Target, leucine–tRNA ligase from an Oscillospiraceae bacterium (possibly a single domain): MTGKMACQNDWPSFDETKTAAATVEMAVQVGGKLKGTVILPADCDEETVKSAALKVEKVQKAAEGMQIVKTIYIKNRLINLIVKPQ

Starting antibody Fv: VH: EVQLVESGPALVKPTQTLTLTCSFSGFSLSDEEFIMSWIRQPPGKALEWLALIIDQEGNDYITYSSSLKTRLTISKDTSKSQVVLTMTNMDPVDTATYYCARATFLDPRGNIGLALWGRGTLVTVSS VL: QPVLTQPPSASGTPGQRVTISCSGSSSDVMDFGISWYQQVPGTAPKLLIYGNNKRRSGVPDRFSGSKSATSASLAISGLQSEDEADYYCAALVWNLETKVVFGGGTKLTVL

Here is the predicted structure of the unmutated complex.
């Protein structure tokens, strides 16, 4: 099982698989400023990571009254939500 | 283990187009972050950033120095493990050592730096 | 256009502590992590400090970094002759037009 399989909409259900499953901690930024981190399976697609990033409280605060105009996603490392006023 | 090597002409005449190639090895483009940059340094002068390319699934993210933007093109060729910089309308003031460098994330909080540099290649622009 | 400003030169004698400053033109560059590069003449730059104050693996602990709201500093304690080099601060500005900003460089002379 590769890292890609760990992020295919199905999460392995075995405890050994869970403890051995490749997870990564990724930085979450708004406008290039660090707002938190998310821990997700390795090799998640951009939309999955963006959805998780938008649940981070500091991200929600930083994005209040803003629209996301660009997403910079570096797989397994970072997602940066670039915003401008609505 | 990871290496970057710049290649291209040592001498270019004014008005010609410069093409530089950065060849890299020791990491997989499909499995690792890929953030590459070109920087130049005229003899005895400061470092000057030129361009950046970030590999993103489906679409590369590319930016250029605002003062040189109309003269620069950066691209990658993943099958050859290369990043290419093209700079048009060369002038003697463009004489410099040209470096390619790889930016890497140095911790989980997203701190980043140009952790790997090629040795540089001197390009002289002269009639 | 964000700018990082450094003094053009600095000097010290072996064993001394020297600091090199790096001032940002505005918060739009100083809000990002500052990194420091050492360049021995004739060679490529080498990353020493990232994230304002974090030392790259293999860099001696006599190199340290710090940052305030408008300024960053590289400190070199126990100055040695091999520390004679050019030093650059830099930041990767992660905004709509992501860019790398370098300071003008500081030539450190060890007397």
């Amino acid at each position: 099982m590769t890292g890609k399989m760990a992020c295919q909409n199905d999460w392995p259900s075995f405890d050994e698989t869970k403890t051995a499953a490749a997870t990564v901690e990724m930085a979450v930024q708004v406008g290039g400023k660090l707002k938190g981190t998310v821990i997700l399976p390795a090799d998640c697609d951009e939309e999955t990571v963006k959805s998780a990033a938008l649940k981070v409280e500091k991200v929600q605060k930083a994005a209040e009254g803003m629209q996301i105009v660009k997403t910079i996603y570096i797989k397994n490392r970072l997602i940066n939500l670039i915003v401008k006023p609505q | 283990e990871v290496q970057l090597v710049e290649s291209g002409p040592a001498l270019v005449k004014p008005t010609q187009t410069l093409t530089l190639t950065c060849s890299f090895s020791g990491f997989s483009l499909s499995d690792e972050e890929f953030i590459m940059s070109w920087i130049r340094q005229p003899p005895g002068k400061a470092l000057e950033w030129l361009a950046l390319i970030i590999d993103q699934e489906g679409n590369d993210y590319i930016t250029y120095s605002s003062s040189l933007k109309t003269r620069l093109t950066i691209s990658k060729d993943t099958s050859k493990s290369q990043v290419v910089l093209t700079m048009t309308n060369m002038d003697p003031v463009d004489t410099a050592t040209y470096y390619c460098a790889r930016a890497t994330f140095l911790d989980p909080r997203g701190n980043i730096g140009l952790a790997l540099w090629g040795r540089g290649t001197l390009v002289t622009v002269s009639s | 256009q964000p700018v990082l400003t450094q003094p053009p030169s600095a000097s010290g004698t072996p064993g001394q502590r020297v600091t090199i400053s790096c001032s940002g033109s505005s918060s739009d560059v100083m809000d990002f992590g500052i990194s420091w590069y050492q360049q021995v003449p004739g060679t490529a730059p080498k990353l020493l400090i990232y994230g304002n104050n974090k030392r790259r693996s293999g860099v001696p602990d006599r190199f340290s970094g710090s940052k305030s709201a408008t300024s960053a500093s590289l400190a070199i304690s126990g100055l040695q002759s091999e520390d004679e080099a050019d030093y650059y601060c830099a930041a990767l500005v992660w905004n709509l037009e992501t860019k790398v900003v370098f300071g003008g460089g500081t030539k450190l002379t060890v007397l």

The site lay mainly on β-strands. The heavy chain covered K70, I72, I74, R77, L78 and L34, while the light chain met G32, K33, I72 and I82. Salt bridges joined H:E33 to R77 and L:D31 to K33. Antibody residues carry the prefix H: or L:, target residues have none, and numbering is sequential along each chain.

None of these antibodies was made or assayed, so all structures and binding effects are predictions.

## Candidate 1

L:D31A + L:W94N was predicted to impair binding. The aspartate in CDR-L1 had paired with K33, and the tryptophan in CDR-L3 had rested against G32 and I72. The candidate could not be placed reliably, so its contacts were uncertain, though losing both a charge and a large nonpolar surface was a plausible cause.

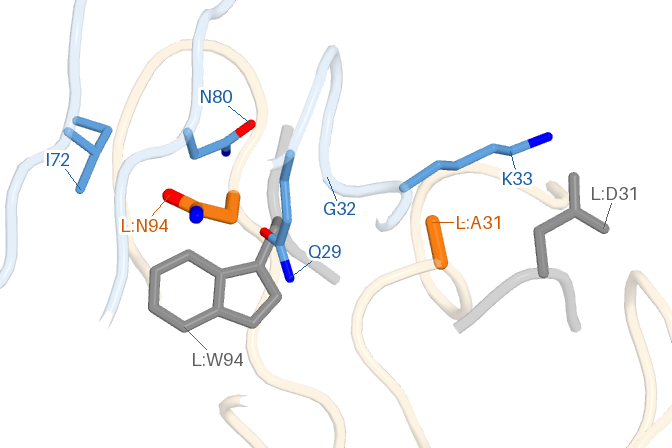
L:W94N and L:D31A near G32, K33 and I72, with old side chains gray, new ones orange and target residues blue. Each close-up shows one of several predicted models, with close polar atoms joined by dashes; a bond that most other predictions lack is treated as absent in the text.

## Candidate 2

H:R109L + L:N95S left predicted binding about the same. Leucine lay against L34 as arginine had, suggesting that this CDR-H3 contact needed no charge. L:95 only grazed I82 before and after. The starting antibody remained the working design.

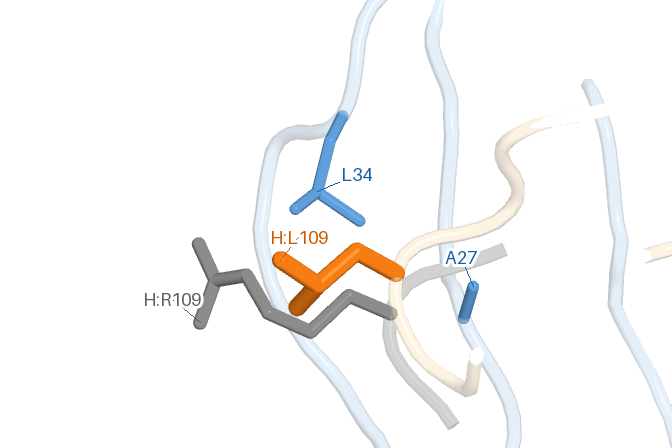
H:R109L with A27 and L34.

## Candidate 3

H:G110S + L:L96A was predicted to be tolerated, without a gain, and was not kept. Serine made firmer contact with L78 than glycine had, while alanine gave up most of the leucine's contact with I82. The effects may have been small or may have cancelled.

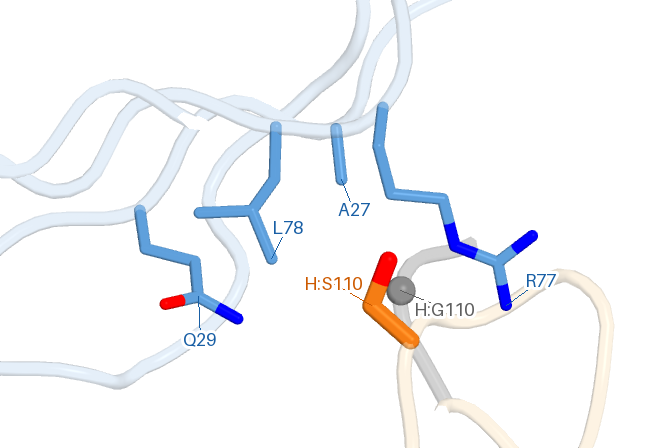
H:G110S with A27, Q29, R77 and L78.

## Candidate 4

H:I112M scored level with the working design and was set aside. Neither side chain engaged the target consistently. Elsewhere, H:Q56 gained contact with I72 and H:E33 lost contact with I74.

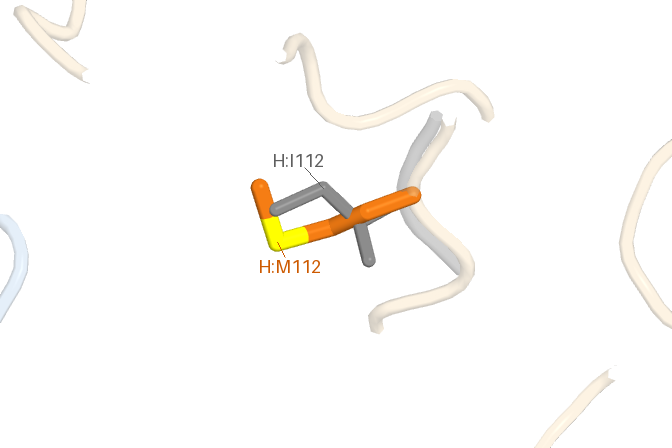
H:I112M, with no target residue near enough to draw.

## Candidate 5

L:F32H + L:L96Y was expected to be a stronger binder and became the working design. Histidine only brushed G31 and G32, where phenylalanine had pressed against G32 and K33. Tyrosine at L:96 traded I82 for K84, whose long aliphatic stem can support an aromatic ring. That contact may have helped, but the substitutions were not separated.

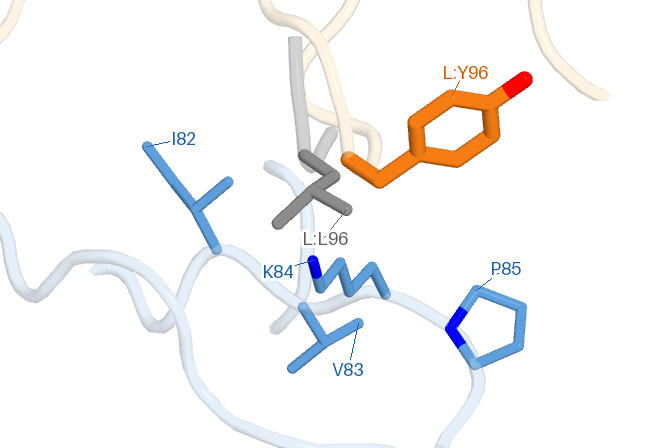
L:L96Y with I82, V83, K84 and P85, the old binder overlaid on the new pose.

## Candidate 6

Predicted binding was weaker with L:N95I + L:Y96Q. Isoleucine lost the asparagine's faint contacts with G31 and I82, and glutamine merely skimmed I82, V83 and K84. A flexible amide was probably a poor replacement for the ring against K84.

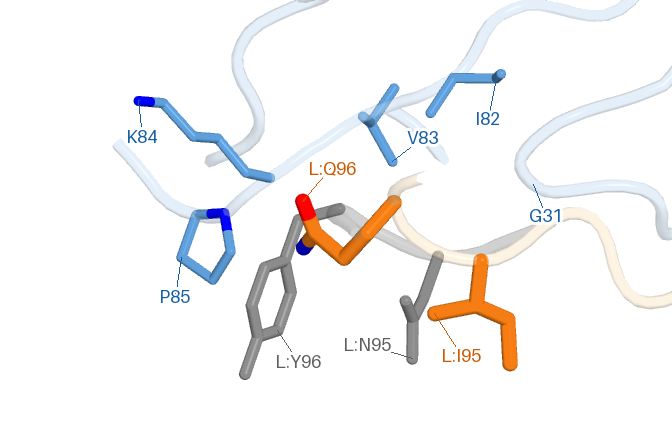
L:Y96Q and L:N95I with G31 and residues I82 to P85.

## Candidate 7

H:D60Y + H:G110N was inferior by the score. H:60, in CDR-H2, stayed clear of the target, and asparagine at H:110 added only glancing contacts with A27 and L78 to the one with Q29. H:Q56 and L:W94 both reached I74, so the contacts offered no clear reason for the decline.

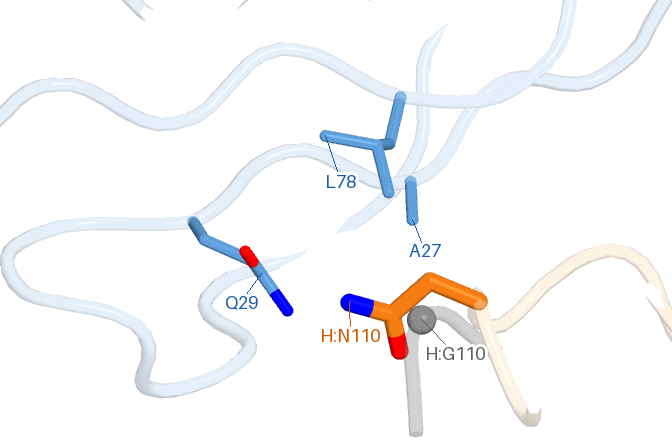
H:G110N with A27, Q29 and L78.

## Candidate 8

L:D28N + L:D31Q was predicted to be damaging. L:28 had no lasting target contact in either form. Glutamine at L:31 still met K33, but through a neutral hydrogen bond instead of a salt bridge. Removing two negative charges may have reduced attraction to this lysine-rich surface.

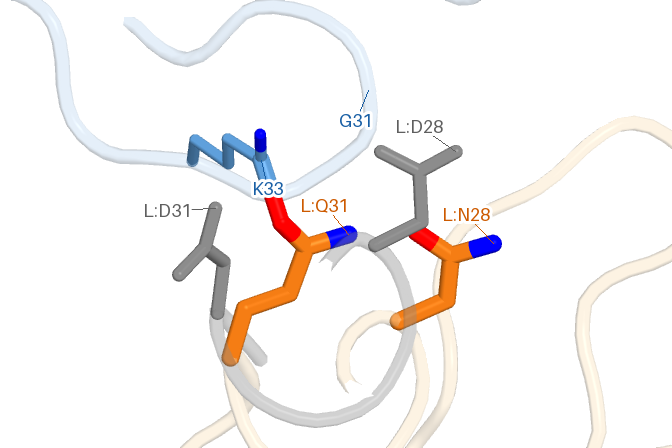
L:D31Q and L:D28N with G31 and K33.

## Candidate 9

H:E33F + L:W94L was predicted to improve binding, and both substitutions were carried forward. In CDR-H1, glutamate had lain against I74, whereas phenylalanine covered both I72 and I74, a better chemical match for two isoleucines.

At L:94, the tryptophan's packing against G32, I72 and N80 gave way to backbone hydrogen bonds with G32 and N80. The backbones of H:R109 and H:G110 also bonded to Q29. Less bulk may have let the loops settle closer, though neither substitution was tested alone.

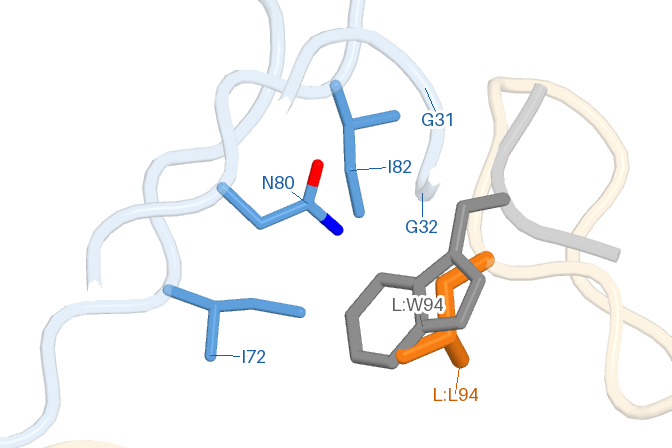
L:W94L with G31, G32, I72, N80 and I82.

## Candidate 10

H:G110N alone was expected to be a weaker binder. Asparagine hydrogen-bonded to R77 and contacted L78, but the antibody moved and the backbones of both H:109 and H:110 let go of Q29. Those bonds were apparently worth more than the new contacts.

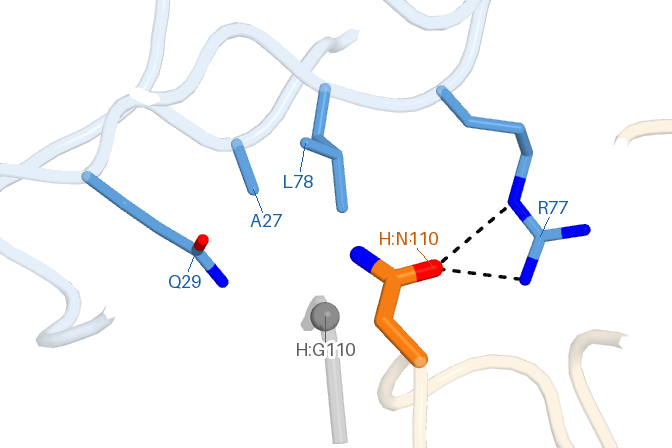
H:G110N with A27, Q29, R77 and L78.

## Candidate 11

H:G110N + H:I112M also gave weaker predicted binding. Asparagine bonded to the side chain and backbone of R77, and H:E57 gained a salt bridge with K75, while methionine stayed off the target. The antibody was again displaced and both Q29 bonds disappeared, which pointed to the asparagine.

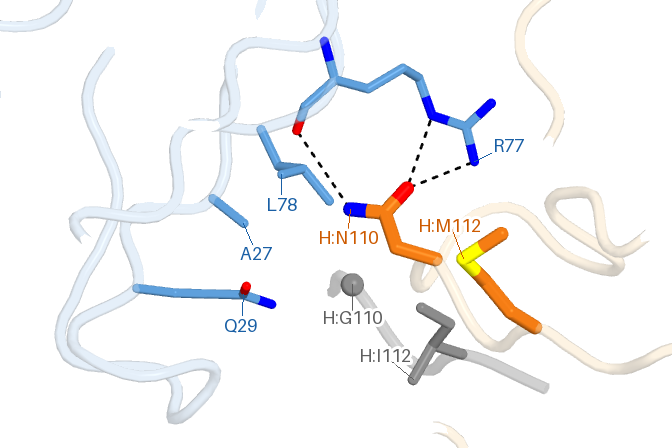
H:G110N and H:I112M with A27, Q29, R77 and L78.

## Candidate 12

H:F33S + H:E57P was superior by the score and became the working design. Serine exchanged the ring's contacts with I72 and I74 for two hydrogen bonds to the backbone of Y73, one from its own backbone and one from its hydroxyl. A small polar residue can approach a strand edge closely, and neighbouring H:E32 took over contact with I74.

H:57 made no persistent contact before or after. Proline may have stiffened CDR-H2, but its share of the gain was unknown.

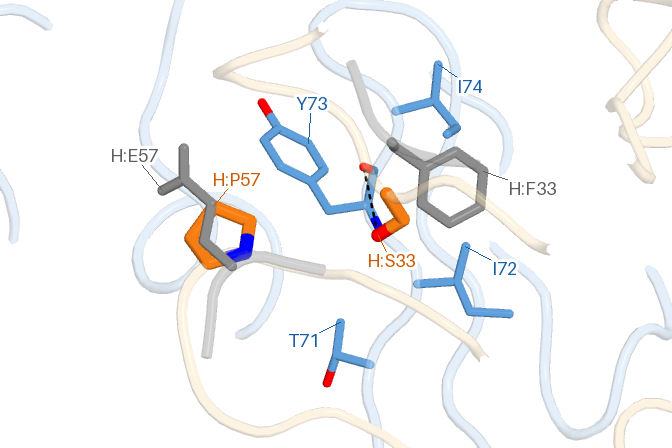
H:F33S and H:E57P with T71, I72, Y73 and I74.

## Candidate 13

L:D31E + L:Y96L was predicted to impair binding severely. Glutamate preserved the salt bridge with K33, while leucine returned to I82 and abandoned the tyrosine's contacts with K84 and P85. The heavy chain also lost the H:S33 hydroxyl bond to Y73 and the H:N59 bond to K70. Either substitution could have disturbed the fit.

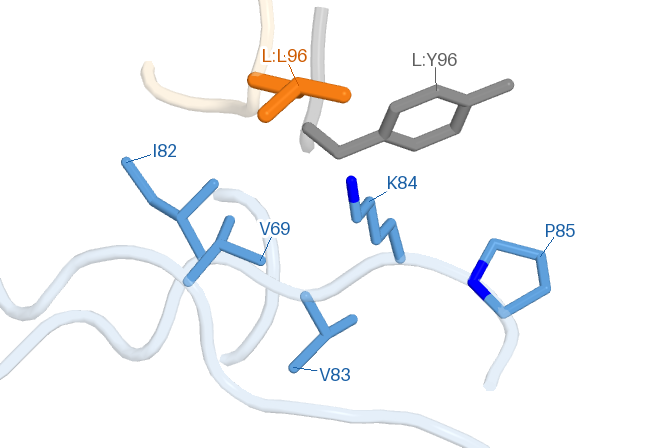
L:Y96L with V69 and residues I82 to P85.

## Candidate 14

H:N111R was predicted to be advantageous and joined the working design. Neither asparagine nor arginine held a contact with the target. In CDR-H2, however, the H:D55 backbone gained a hydrogen bond to K70 and H:P57 settled against T71. The benefit appeared indirect, and the contacts did not reveal how it arose.

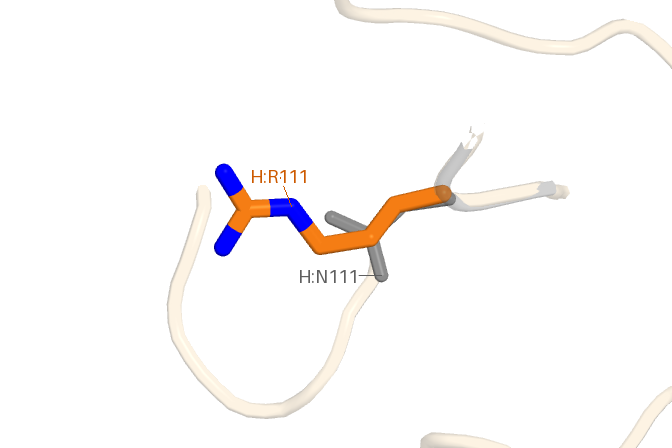
H:N111R, with no target residue near enough to draw.

## Candidate 15

H:I112M + L:D31E was expected to be a much weaker binder. Methionine remained away from the target and glutamate still paired with K33, yet the antibody changed position. H:S33 lost I72 and its backbone bond with Y73, and H:E32 lost I74.

H:I112M had been neutral in an earlier background, whereas both candidates carrying L:D31E fell sharply. The longer acid was therefore the likelier cause, perhaps because it altered the spacing to K33.

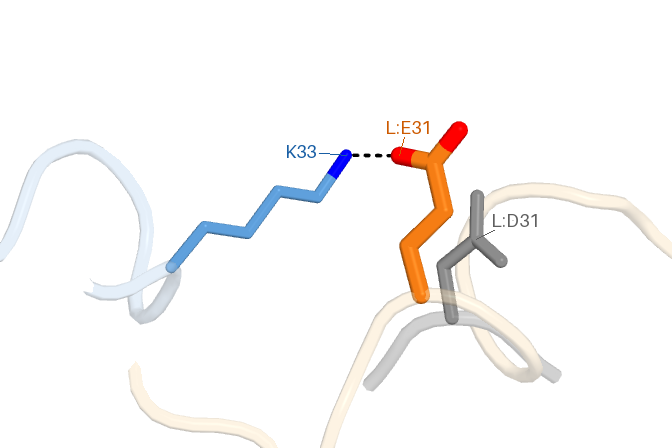
L:D31E with K33.

## Candidate 16

Predicted binding was far weaker with H:F105Q + L:Y96W. Phenylalanine in CDR-H3 had nestled among I72, I74 and L78, with its backbone bonded to R77, but glutamine only lay against R77. Tryptophan kept K84 and lost V83 and P85. The antibody was repositioned, breaking the backbone bond between H:S33 and Y73. Uncovering the hydrophobic patch was a likely cost, although the bulkier L:96 may have contributed.

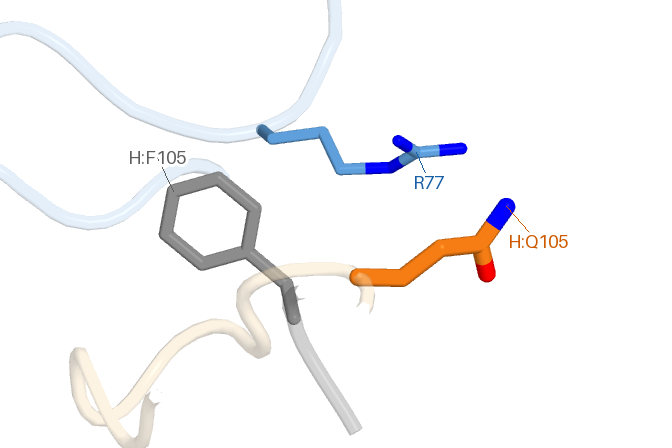
H:F105Q with R77, the old binder overlaid on the new pose.

## Candidate 17

H:Y61M was markedly inferior by the score. The CDR-H2 tyrosine had lain across V69 and K70, whereas methionine kept K70 and exchanged V69 for I82. H:E32 lost I74, and H:S33 lost I72 and its backbone bond with Y73. These wider losses from one substitution suggested that the rigid ring helped seat the heavy chain.

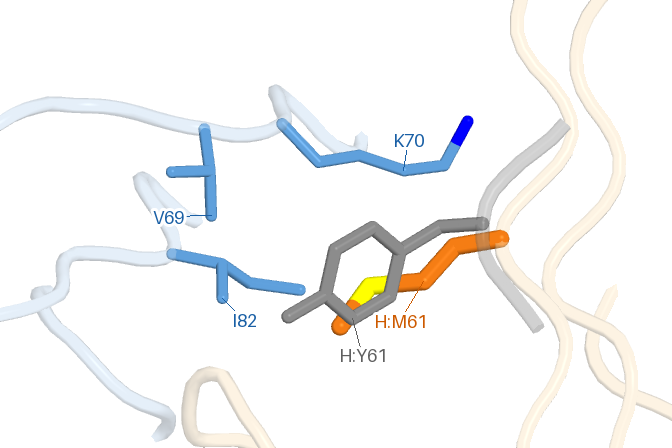
H:Y61M with V69, K70 and I82.

## The final design

Candidate 14 was the best overall, with far stronger predicted binding than the start and a confidently modelled interface. It carried H:E33S + H:E57P + H:N111R + L:F32H + L:W94L + L:L96Y.

Final sequence: VH: EVQLVESGPALVKPTQTLTLTCSFSGFSLSDESFIMSWIRQPPGKALEWLALIIDQPGNDYITYSSSLKTRLTISKDTSKSQVVLTMTNMDPVDTATYYCARATFLDPRGRIGLALWGRGTLVTVSS VL: QPVLTQPPSASGTPGQRVTISCSGSSSDVMDHGISWYQQVPGTAPKLLIYGNNKRRSGVPDRFSGSKSATSASLAISGLQSEDEADYYCAALVLNYETKVVFGGGTKLTVL

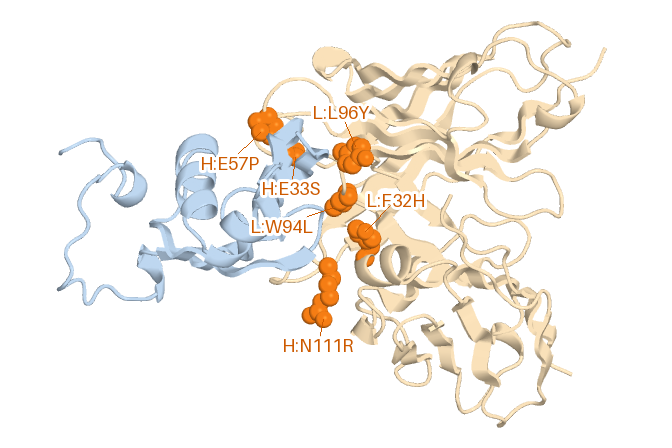
The final complex, with the target pale blue, the binder pale orange and side chains that differ from the start as orange spheres.

## What the target wants

The predictions favored nonpolar cover for I72, I74 and L78, supplied by H:F105 with help at I72 from H:I35, H:I54 and L:L94. On either side they favored tyrosines, H:Y61 over V69 and K70, and L:Y96 over V83, K84 and P85. They also favored close hydrogen bonding: a small serine at H:33 against the Y73 backbone, the CDR-H2 backbone against K70, and glycine at H:110 beside Q29. K33 was best matched by aspartate at L:31. Arginine at H:111 helped without a direct contact.

The predictions argued against asparagine at H:110 and methionine at H:61. From paired substitutions, and so less certainly, they also argued against replacing H:F105 or L:Y96, and against lengthening or neutralizing L:D31. New contacts did not pay off when they came at the expense of the backbone hydrogen bonds with Q29 or Y73.